The site on this Ltp family lipoprotein from Lactococcus lactis subsp. cremoris poses a problem of mixed chemistry. Its helices and loops present tyrosine rings alongside acids, small polar side chains and exposed backbone. An antibody Fv has to cover the greasy parts without stripping water from polar groups that it cannot pair up.

Target: MDGLTGNSLAQTKTAISYLYTGHMSKQGLYDQLTSEYGSQMTVDEANNAINRIDPLVNWNNLAILSAKSYRETGNLTGQALIDQLTSEYGSRFTPEQAQYGVLHIDDEVKSSAIWN

Starting design: VH: DVQLQESGPSLVKPSQTLSLTCSVTGDSITSGLWSWIRKFPGNRLEYMGFVKEFGLIYYNPSLKSRISITRDTSKNQYYLDLNSVTTEDTATYYCANDYIGYWGQGTLVTVSA VL: DIVLTQSPATLSVTPGNSVSLSCRASQSIRGVLHWYQQKSHESPRLLIKYASNSASGIPSRFSGSGSGTDFTLSINSVETEDFGMYFCQQIKTRPATFGGGTKLEIK

Folding the sequences together gives this model.
Amino acid sequence: MDGLTGNSLAQTKTAISYLYTGHMSKQGLYDQLTSEYGSQMTVDEANNAINRIDPLVNWNNLAILSAKSYRETGNLTGQALIDQLTSEYGSRFTPEQAQYGVLHIDDEVKSSAIWN
Amino acid sequence: DVQLQESGPSLVKPSQTLSLTCSVTGDSITSGLWSWIRKFPGNRLEYMGFVKEFGLIYYNPSLKSRISITRDTSKNQYYLDLNSVTTEDTATYYCANDYIGYWGQGTLVTVSA
Amino acid sequence: DIVLTQSPATLSVTPGNSVSLSCRASQSIRGVLHWYQQKSHESPRLLIKYASNSASGIPSRFSGSGSGTDFTLSINSVETEDFGMYFCQQIKTRPATFGGGTKLEIK
């Protein structure tokens, strides 16, 4: 975050806000940032914002948080939960992240744990 | 608890815009995945698109730039606009919540001169 | 687009007997398939999510199975309220697509 100014700072803050509020996957975040009816970032702007935070984000822990939410609100477990986490009509996590999220679903994960 | 209800005109002329409203009760449209689906004569179903959390939108490529899905979270409604309709757009239109699998009753829209 | 082929198009059954409805995908969708029921003049009703997971409130006589490209909806001891249309839907790959349906009818 140090050394960022203007639009780059605002775009990076927007990306971070979505992780806290939506517990998004990397692909889900990209979709949200580039949405014509949402944040409306260009492909380059969204990729730049994500690349700045990508090495700092614990995507596995975001998968845990999303898995907890789907279990509680959707009554999903097991393979169905993995499928919801990876689905193009769901969260779009990688298969490895979804498997991790379901395996560790009972771990205590604070909201600050979205960072490495 | 969750109920969806489609409303709008039942007859639309070719080249006009088909506009429908989905009114939702029992849950907020600010969360979940809210879609439009149509059923053609002969029972063929087509997924048209959705709006989901934070306003993310998806459109079926078969509808390209003809389709627009919008929402008004203060009214708990979301909308379908389908531009430049032809008789091939005659169908029963449904709104649905994909996560829980609840659909509205459907509304038949006929496109005819 | 992924094509879902449902068979048979029509299935006639006497109440009390059991039936199986088939849905075949043009390419693997793993288990990302839903089953819906639609009776005349009613909205579709979700029966099965993700090939085999019963939706809330669905009678136990309905069950789903399959993976990859071949999927089955089974109805044990069909009841008179079960007659109507049955659709499969895949949501693995955009756009989501539906099968052509199987009409379940009496006799």
């Amino acid at each position: 975050m140090d050394g960022l100014t203007g639009n780059s700072l605002a775009q990076t803050k927007t990306a971070i806000s979505y992780l806290y509020t939506g517990h998004m996957s990397k692909q889900g975040l990209y979709d949200q940032l580039t949405s014509e009816y949402g944040s409306q970032m260009t492909v380059d702007e969204a990729n730049n914002a994500i690349n700045r935070i990508d090495p700092l984000v614990n995507w596995n822990n975001l998968a845990i948080l999303s898995a907890k939410s789907y279990r509680e609100t959707g009554n999903l477990t097991g393979q169905a939960l993995i499928d919801q986490l990876t689905s193009e009509y769901g969260s779009r996590f990688t298969p490895e992240q979804a498997q991790y999220g379901v395996l560790h679903i009972d771990d205590e994960v604070k909201s600050s744990a979205i960072w490495n | 608890d969750v109920q969806l209800q489609e409303s709008g005109p039942s007859l639309v002329k070719p080249s006009q815009t088909l506009s429908l409203t989905c009114s939702v009760t029992g849950d907020s449209i600010t969360s979940g995945l809210w879609s439009w689906i149509r059923k053609f004569p002969g029972n063929r179903l087509e997924y048209m698109g959705f709006v989901k959390e934070f306003g993310l939108i998806y459109y079926n490529p078969s509808l390209k730039s003809r389709i627009s899905i919008t929402r008004d979270t203060s009214k708990n409604q979301y909308y379908l606009d389908l531009n430049s309709v032809t008789t091939e757009d005659t169908a029963t239109y449904y709104c649905a919540n994909d996560y829980i699998g609840y659909w509205g009753q459907g509304t038949l829209v006929t496109v005819s001169a | 687009d992924i094509v879902l082929t449902q068979s048979p198009a029509t299935l006639s059954v006497t109440p009390g007997n059991s039936v199986s409805l088939s849905c075949r995908a043009s390419q693997s969708i793993r288990g990302v398939l839903h089953w819906y029921q639609q009776k005349s003049h009613e909205s579709p009703r979700l029966l099965i999510k993700y090939a085999s997971n019963s939706a809330s409130g669905i009678p136990s006589r309905f069950s789903g199975s399959g993976s990859g490209t071949d999927f089955t909806l089974s109805i044990n001891s069909v009841e008179t309220e079960d007659f109507g249309m049955y659709f499969c839907q895949q949501i693995k790959t955009r756009p989501a697509t539906f099968g052509g349906g199987t009409k379940l009818e009496i006799k």

All structures and outcomes here are computed rather than measured, so any effect on binding may be mistaken. Residues marked VH or VL belong to the antibody, and unmarked ones to the target. Numbering runs sequentially along each chain.

At the start, VH Leu33, VH Tyr47, VH Phe50, VL Ile91, VL Arg94 and VL Ala96 gather around the target's Tyr89. To one side, VH Phe54 covers Tyr18, Thr21, Gly22 and Met24. To the other, VL Tyr50 lies against the helix bearing Ala80, Asp83 and Gln84.

## Variant 1: VH 98

The first swap is VH aspartate 98 to asparagine, in CDR-H3, where the acid only grazes Tyr89. The interaction with the target is predicted to be essentially unaffected.

The amide finds no steady partner, and VL Lys49 loses a hydrogen bond to the Gly74 backbone. The charge at this position seems to matter little. The starting sequence remains the working design.

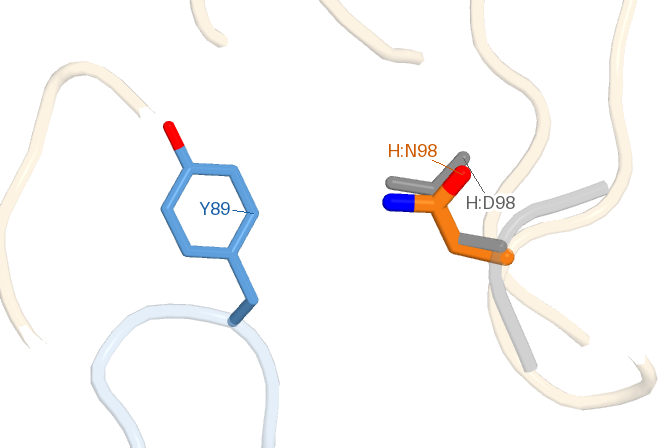
VH aspartate 98 to asparagine near Tyr89, with the old side chain gray, the new one orange and the target blue. Here and below, any dashes link polar atoms that lie close in one sampled model; a bond that most other predictions lack is treated as absent in the text.

## Variant 2: VL 91

VL isoleucine 91, in CDR-L3, goes to arginine. The isoleucine rests against Tyr89, and its backbone hydrogen-bonds to Ser87. Introduce arginine and what you get is a predicted decline in binding.

The complex cannot be modelled reliably, so there are no new contacts to read. A long, charged side chain is plausibly hard to bury beside Tyr89. Isoleucine stays.

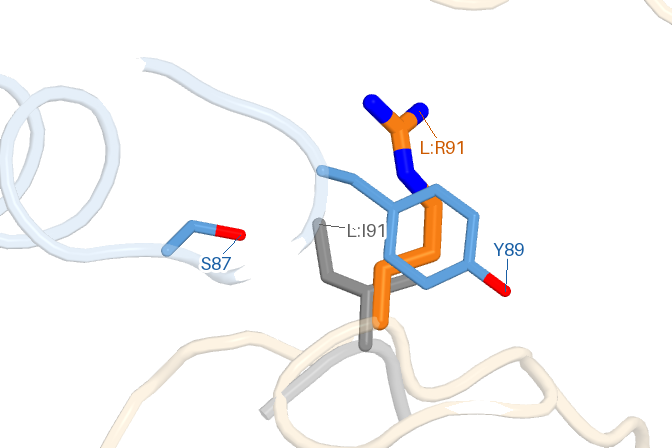
VL isoleucine 91 to arginine, with Ser87 and Tyr89.

## Variant 3: VH 59 and VL 32

This variant combines VH tyrosine 59 to histidine with VL valine 32 to phenylalanine. The tyrosine touches Tyr37 from CDR-H2, and the valine touches Asp83 from CDR-L1. Under this pair, predicted binding is better.

VH His59 has no lasting contact, while VL Phe32 spans both Asp83 and Ser87. Elsewhere, VL Asn53 meets Ala80 and VL Arg94 gains a salt bridge to Glu88, though three hydrogen bonds involving backbone disappear. Broader coverage by the ring is a reasonable explanation, but neither swap is tested alone. Both enter the working design.

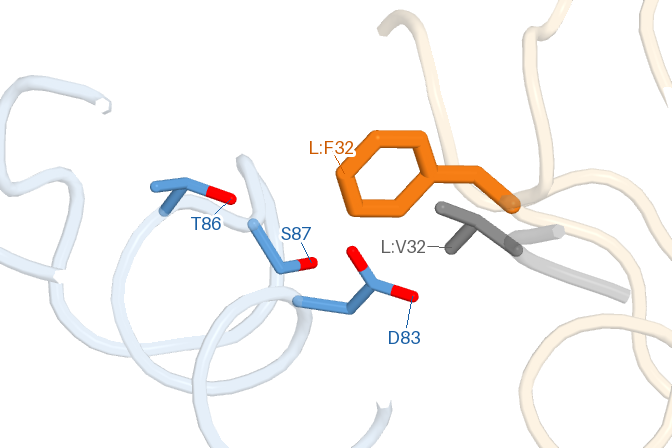
VL valine 32 to phenylalanine, with Asp83, Thr86 and Ser87.

## Variant 4: VH 54 and VH 99

Next come VH phenylalanine 54 to isoleucine and VH tyrosine 99 to valine. The phenylalanine covers the patch around Gly22 and makes a backbone hydrogen bond to Gln32, while the tyrosine leans on Tyr70. The modelled interaction suffers.

VH Ile54 touches Tyr18, Met24 and Gln32, but loses Thr21, Gly22 and the hydrogen bond. VH Val99 still reaches Tyr70. Glycine leaves a shallow surface that a flat ring may cover better than a branched chain, although either swap could be responsible. Neither is kept.

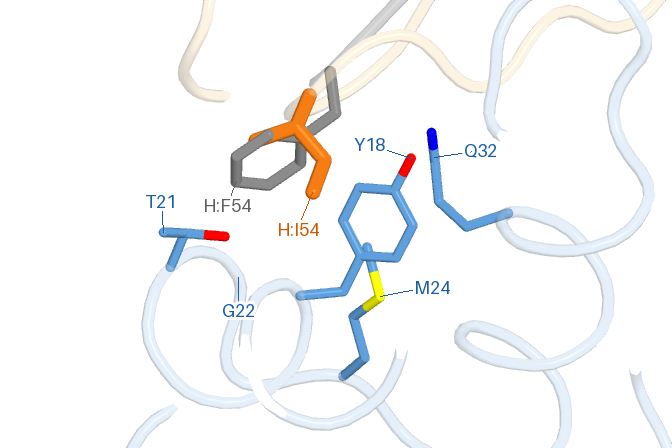
VH phenylalanine 54 to isoleucine, with Tyr18, Thr21, Gly22, Met24 and Gln32.

## Variant 5: VL 50 and VL 53

In CDR-L2, VL tyrosine 50 goes to methionine and VL asparagine 53 to glycine. Both touch Ala80, and the tyrosine also lies on Asp83 and Gln84, hydrogen-bonding to the latter. Make these swaps and you get a steep decline in predicted binding.

No trustworthy arrangement of the complex emerges. Losing a rigid ring while adding a flexible glycine could undermine the loop's fit against the helix. The working design is unchanged.

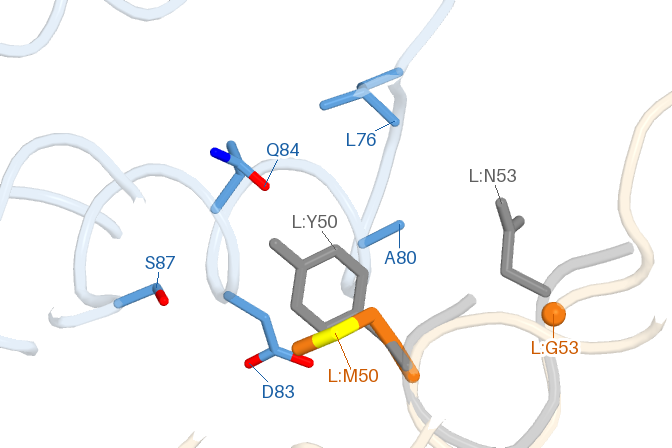
VL tyrosine 50 to methionine and VL asparagine 53 to glycine, with Leu76, Ala80, Asp83, Gln84 and Ser87.

## Variant 6: VH 33

The swap is VH leucine 33 to isoleucine, at a CDR-H1 position that presses against Tyr89. With isoleucine here, binding is expected to be worse.

The new side chain only brushes Tyr89, and hydrogen bonds gained from VH Tyr99 to Thr73 and the Tyr70 backbone do not compensate. These isomers are similarly greasy, so shape is the likely cause: isoleucine branches closer to the backbone. Leucine stays.

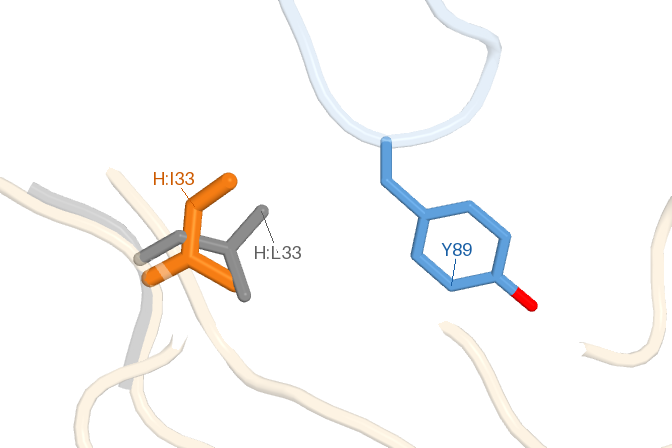
VH leucine 33 to isoleucine, beside Tyr89.

## Variant 7: VL 32

VL phenylalanine 32, which lies over Asp83 and Ser87, goes to tyrosine. The computed interaction is about the same.

The ring keeps both contacts, and its hydroxyl adds a hydrogen bond to Thr86. Such a bond may only repay the cost of taking both partners out of water. The working design keeps phenylalanine.

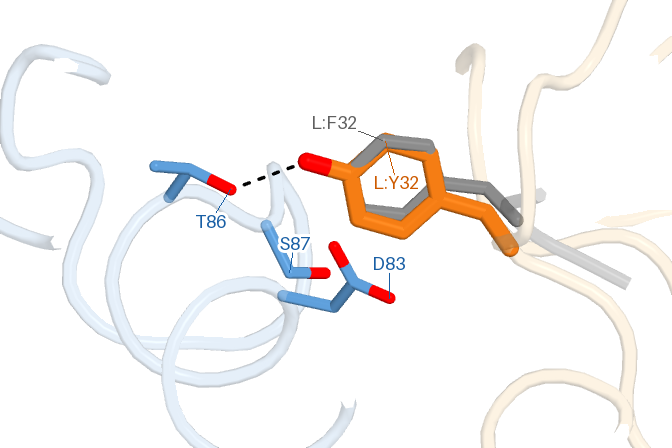
VL phenylalanine 32 to tyrosine, with Asp83, Thr86 and Ser87.

## Variant 8: VH 54 and VL 50

This variant pairs VH phenylalanine 54 to lysine with VL tyrosine 50 to leucine. The first ring sits on the Tyr18 to Met24 patch, the second on Ala80, Asp83 and Gln84. Introduce both and the result is a large predicted drop in binding.

The model offers no dependable placement for the antibody. Removing a broad contact from each flank probably costs too much, though the shares cannot be separated. Both rings stay.

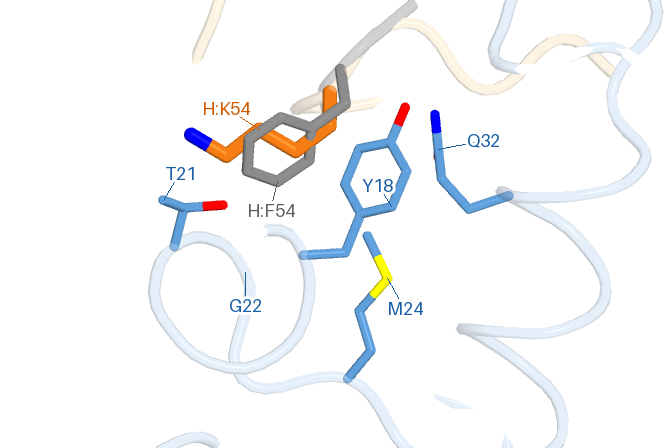
VH phenylalanine 54 to lysine, with Tyr18, Thr21, Gly22, Met24 and Gln32.

## Variant 9: VH 58 and VH 98

Here VH tyrosine 58 goes to phenylalanine and VH aspartate 98 to glycine. Each original residue has only a glancing contact with Tyr89. Under these swaps, predicted binding is worse.

VH Phe58 still skims Tyr89, and VH Gly98 has no stable contact. The contacts do not explain the loss, though glycine might loosen CDR-H3. The pair is dropped.

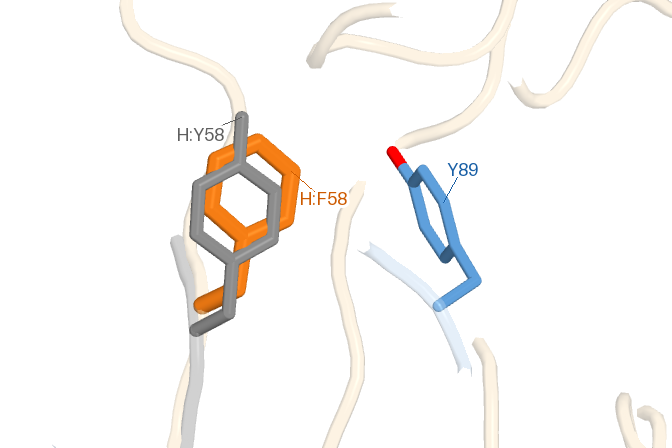
VH tyrosine 58 to phenylalanine, near Tyr89.

## Variant 10: VL 50

VL tyrosine 50 goes to phenylalanine, removing the hydroxyl from a residue that covers Ala80, Asp83 and Gln84 and hydrogen-bonds to Gln84. The predicted interaction hardly changes.

All three packing contacts survive without the hydrogen bond. Read alongside variants 5 and 8, this suggests that the ring is the useful part, although both of those carry a second swap. Tyrosine remains in the working design.

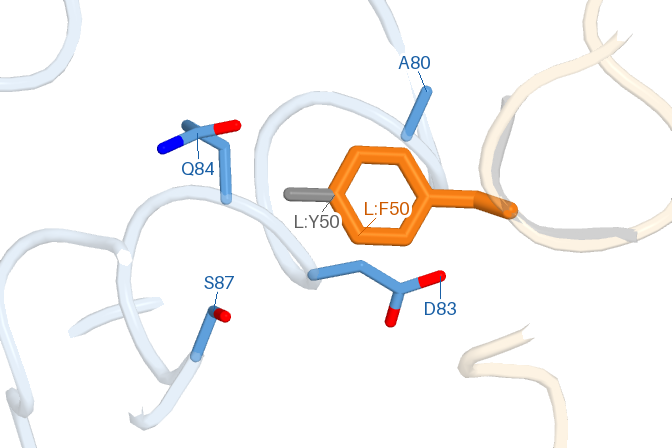
VL tyrosine 50 to phenylalanine, with Ala80, Asp83, Gln84 and Ser87.

## Variant 11: VL 91

VL isoleucine 91, whose contact in the working design is Tyr89, goes to methionine. Introduce it and what you get is an improvement in predicted binding.

Methionine also lies against Tyr89, but its surroundings shift. VH Tyr99 now hydrogen-bonds to the Tyr89 backbone and touches Gly90, and VL Asn53 bonds to the Asn75 backbone. VL Arg94 gives up its salt bridge to Glu88 but also escapes the like charge of Arg92. An unbranched side chain without arginine's charge may let the neighbouring loops settle more closely. VL Met91 is carried forward.

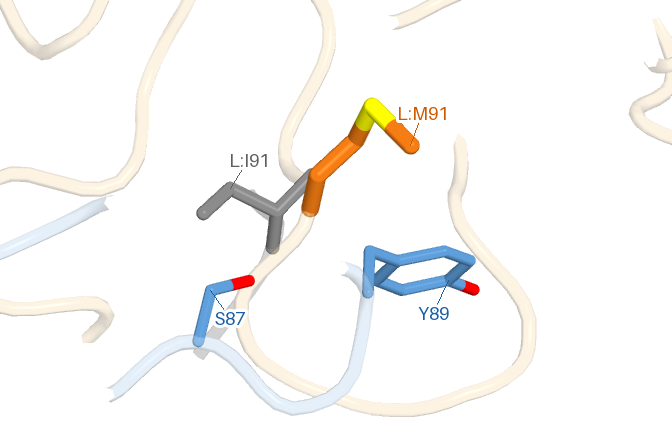
VL isoleucine 91 to methionine, with Ser87 and Tyr89.

## Variant 12: VH 99 and VL 91

The swaps are VH tyrosine 99 to glutamate and VL methionine 91 back to isoleucine. The tyrosine touches Tyr70, Gln84 and Gly90 and bonds to the Tyr89 backbone, while the methionine meets Tyr89 itself. The interaction is predicted to suffer.

VH Glu99 scarcely reaches Tyr70 and Gln84. VL Ile91 keeps its contact, but VL Arg94 returns close to Arg92 and VL Asn53 loses its bond to Asn75. Undoing variant 11 could account for the decline, so the glutamate's own cost is uncertain. Neither swap is kept.

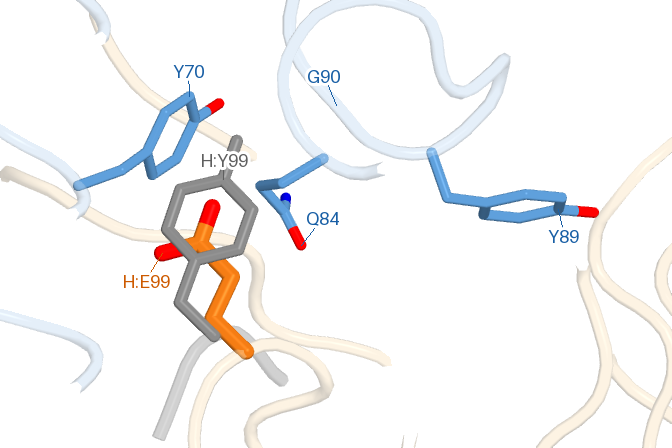
VH tyrosine 99 to glutamate, with Tyr70, Gln84, Tyr89 and Gly90.

## Variant 13: VH 53 and VH 100

VH glutamate 53 and VH isoleucine 100 both go to glutamine. The glutamate, in CDR-H2, grazes Gln32, and the isoleucine, in CDR-H3, grazes Thr73. With the two amides, modelled binding is better.

VH Gln53 sits lightly by Gly22 and Gln32, while VH Gln100 hydrogen-bonds to the Thr73 backbone. That bond may help, as may removing a negative charge facing an acid-rich target. The effects are not separated, and both swaps join the working design.

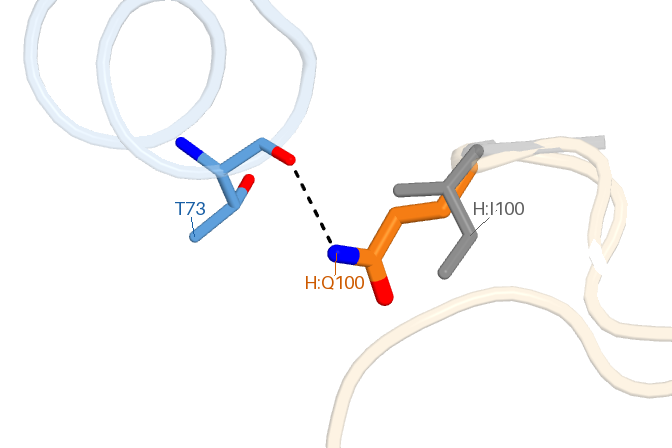
VH isoleucine 100 to glutamine, beside Thr73.

## Variant 14: VH 98 and VH 99

This variant combines VH aspartate 98 to threonine with VH tyrosine 99 to phenylalanine. The aspartate has no steady contact. The tyrosine touches Tyr70, Gln84, Tyr89 and Gly90 and bonds to the Tyr89 backbone. The computed interaction suffers.

VH Thr98 finds no partner either. VH Phe99 keeps Tyr70 and Gln84 but trades Tyr89 and Gly90 for Thr73, Gly74 and Leu76, and VL Asn53 loses its hold on Asn75 and Leu76. The hydroxyl may be what positions this ring, though the threonine could also contribute. The working design stands.

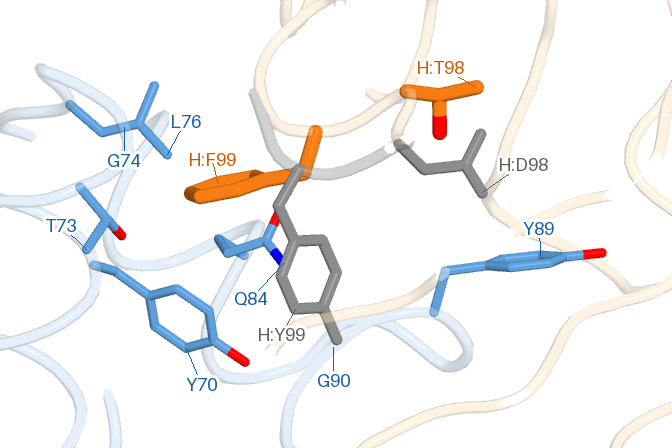
VH tyrosine 99 to phenylalanine and VH aspartate 98 to threonine, with Tyr70, Thr73, Gly74, Leu76, Gln84, Tyr89 and Gly90.

## Variant 15: VH 50 and VL 32

VH phenylalanine 50, which abuts Tyr89, goes to leucine, and VL phenylalanine 32, over Asp83 and Ser87, goes to lysine. Introduce this pair and predicted binding falls sharply.

VH Leu50 still touches Tyr89. VL Lys32 hydrogen-bonds to Thr86, but loses the ring's packing and forms no salt bridge with nearby Asp83. VH Tyr99 and VL Ser54 also lose their bonds to Tyr89 and Asn75, respectively. Lost aromatic surface at either position could explain the fall, and both phenylalanines stay.

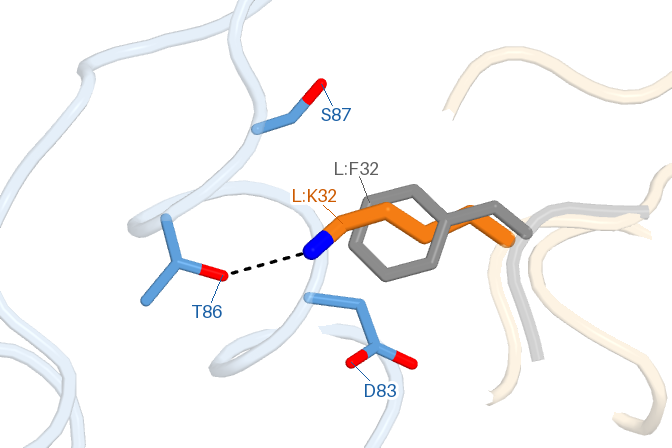
VL phenylalanine 32 to lysine, with Asp83, Thr86 and Ser87.

## What the target asks for

The best design overall is variant 13, carrying VH Gln53, VH His59, VH Gln100, VL Phe32 and VL Met91. It is predicted to bind far better than the start, with a confidently modelled interface.

Final design: VH: DVQLQESGPSLVKPSQTLSLTCSVTGDSITSGLWSWIRKFPGNRLEYMGFVKQFGLIYHNPSLKSRISITRDTSKNQYYLDLNSVTTEDTATYYCANDYQGYWGQGTLVTVSA VL: DIVLTQSPATLSVTPGNSVSLSCRASQSIRGFLHWYQQKSHESPRLLIKYASNSASGIPSRFSGSGSGTDFTLSINSVETEDFGMYFCQQMKTRPATFGGGTKLEIK

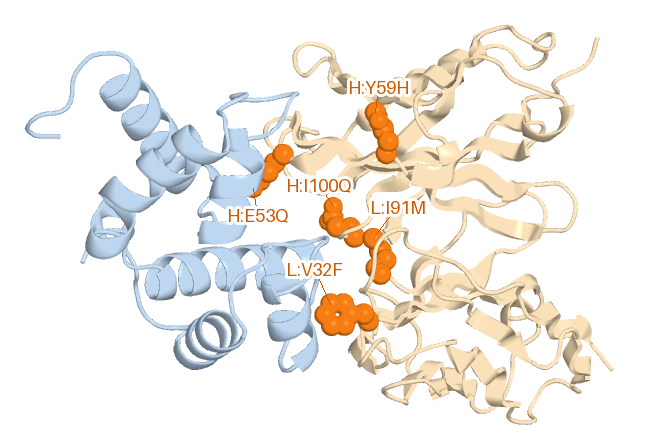
The whole final complex, with the target pale blue, the antibody pale orange and the side chains that differ from the start as orange spheres.

The predictions favor a close, largely hydrophobic enclosure for Tyr89, formed by VH Leu33, VH Tyr47, VH Phe50, VL Met91, VL Arg94 and VL Ala96. Shape matters here, with leucine preferred to isoleucine at VH 33 and methionine to isoleucine at VL 91, both shown by single swaps.

Around this center they favor rings: phenylalanine at VH 54 over the Gly22 patch, and either phenylalanine or tyrosine at VL 32 and VL 50 along the Asp83 helix. Polar groups appear useful where they reach target backbone, as VH Tyr99 does at Tyr89, VH Gln100 at Thr73 and VL Asn53 at Asn75. Much of this rests on paired swaps and is less certain.

The predictions argue against replacing those rings with aliphatic or charged side chains, and against arginine at VL 91. They also caution against adding positive charge simply because an acid is nearby, or assuming that one more hydrogen bond makes a better design.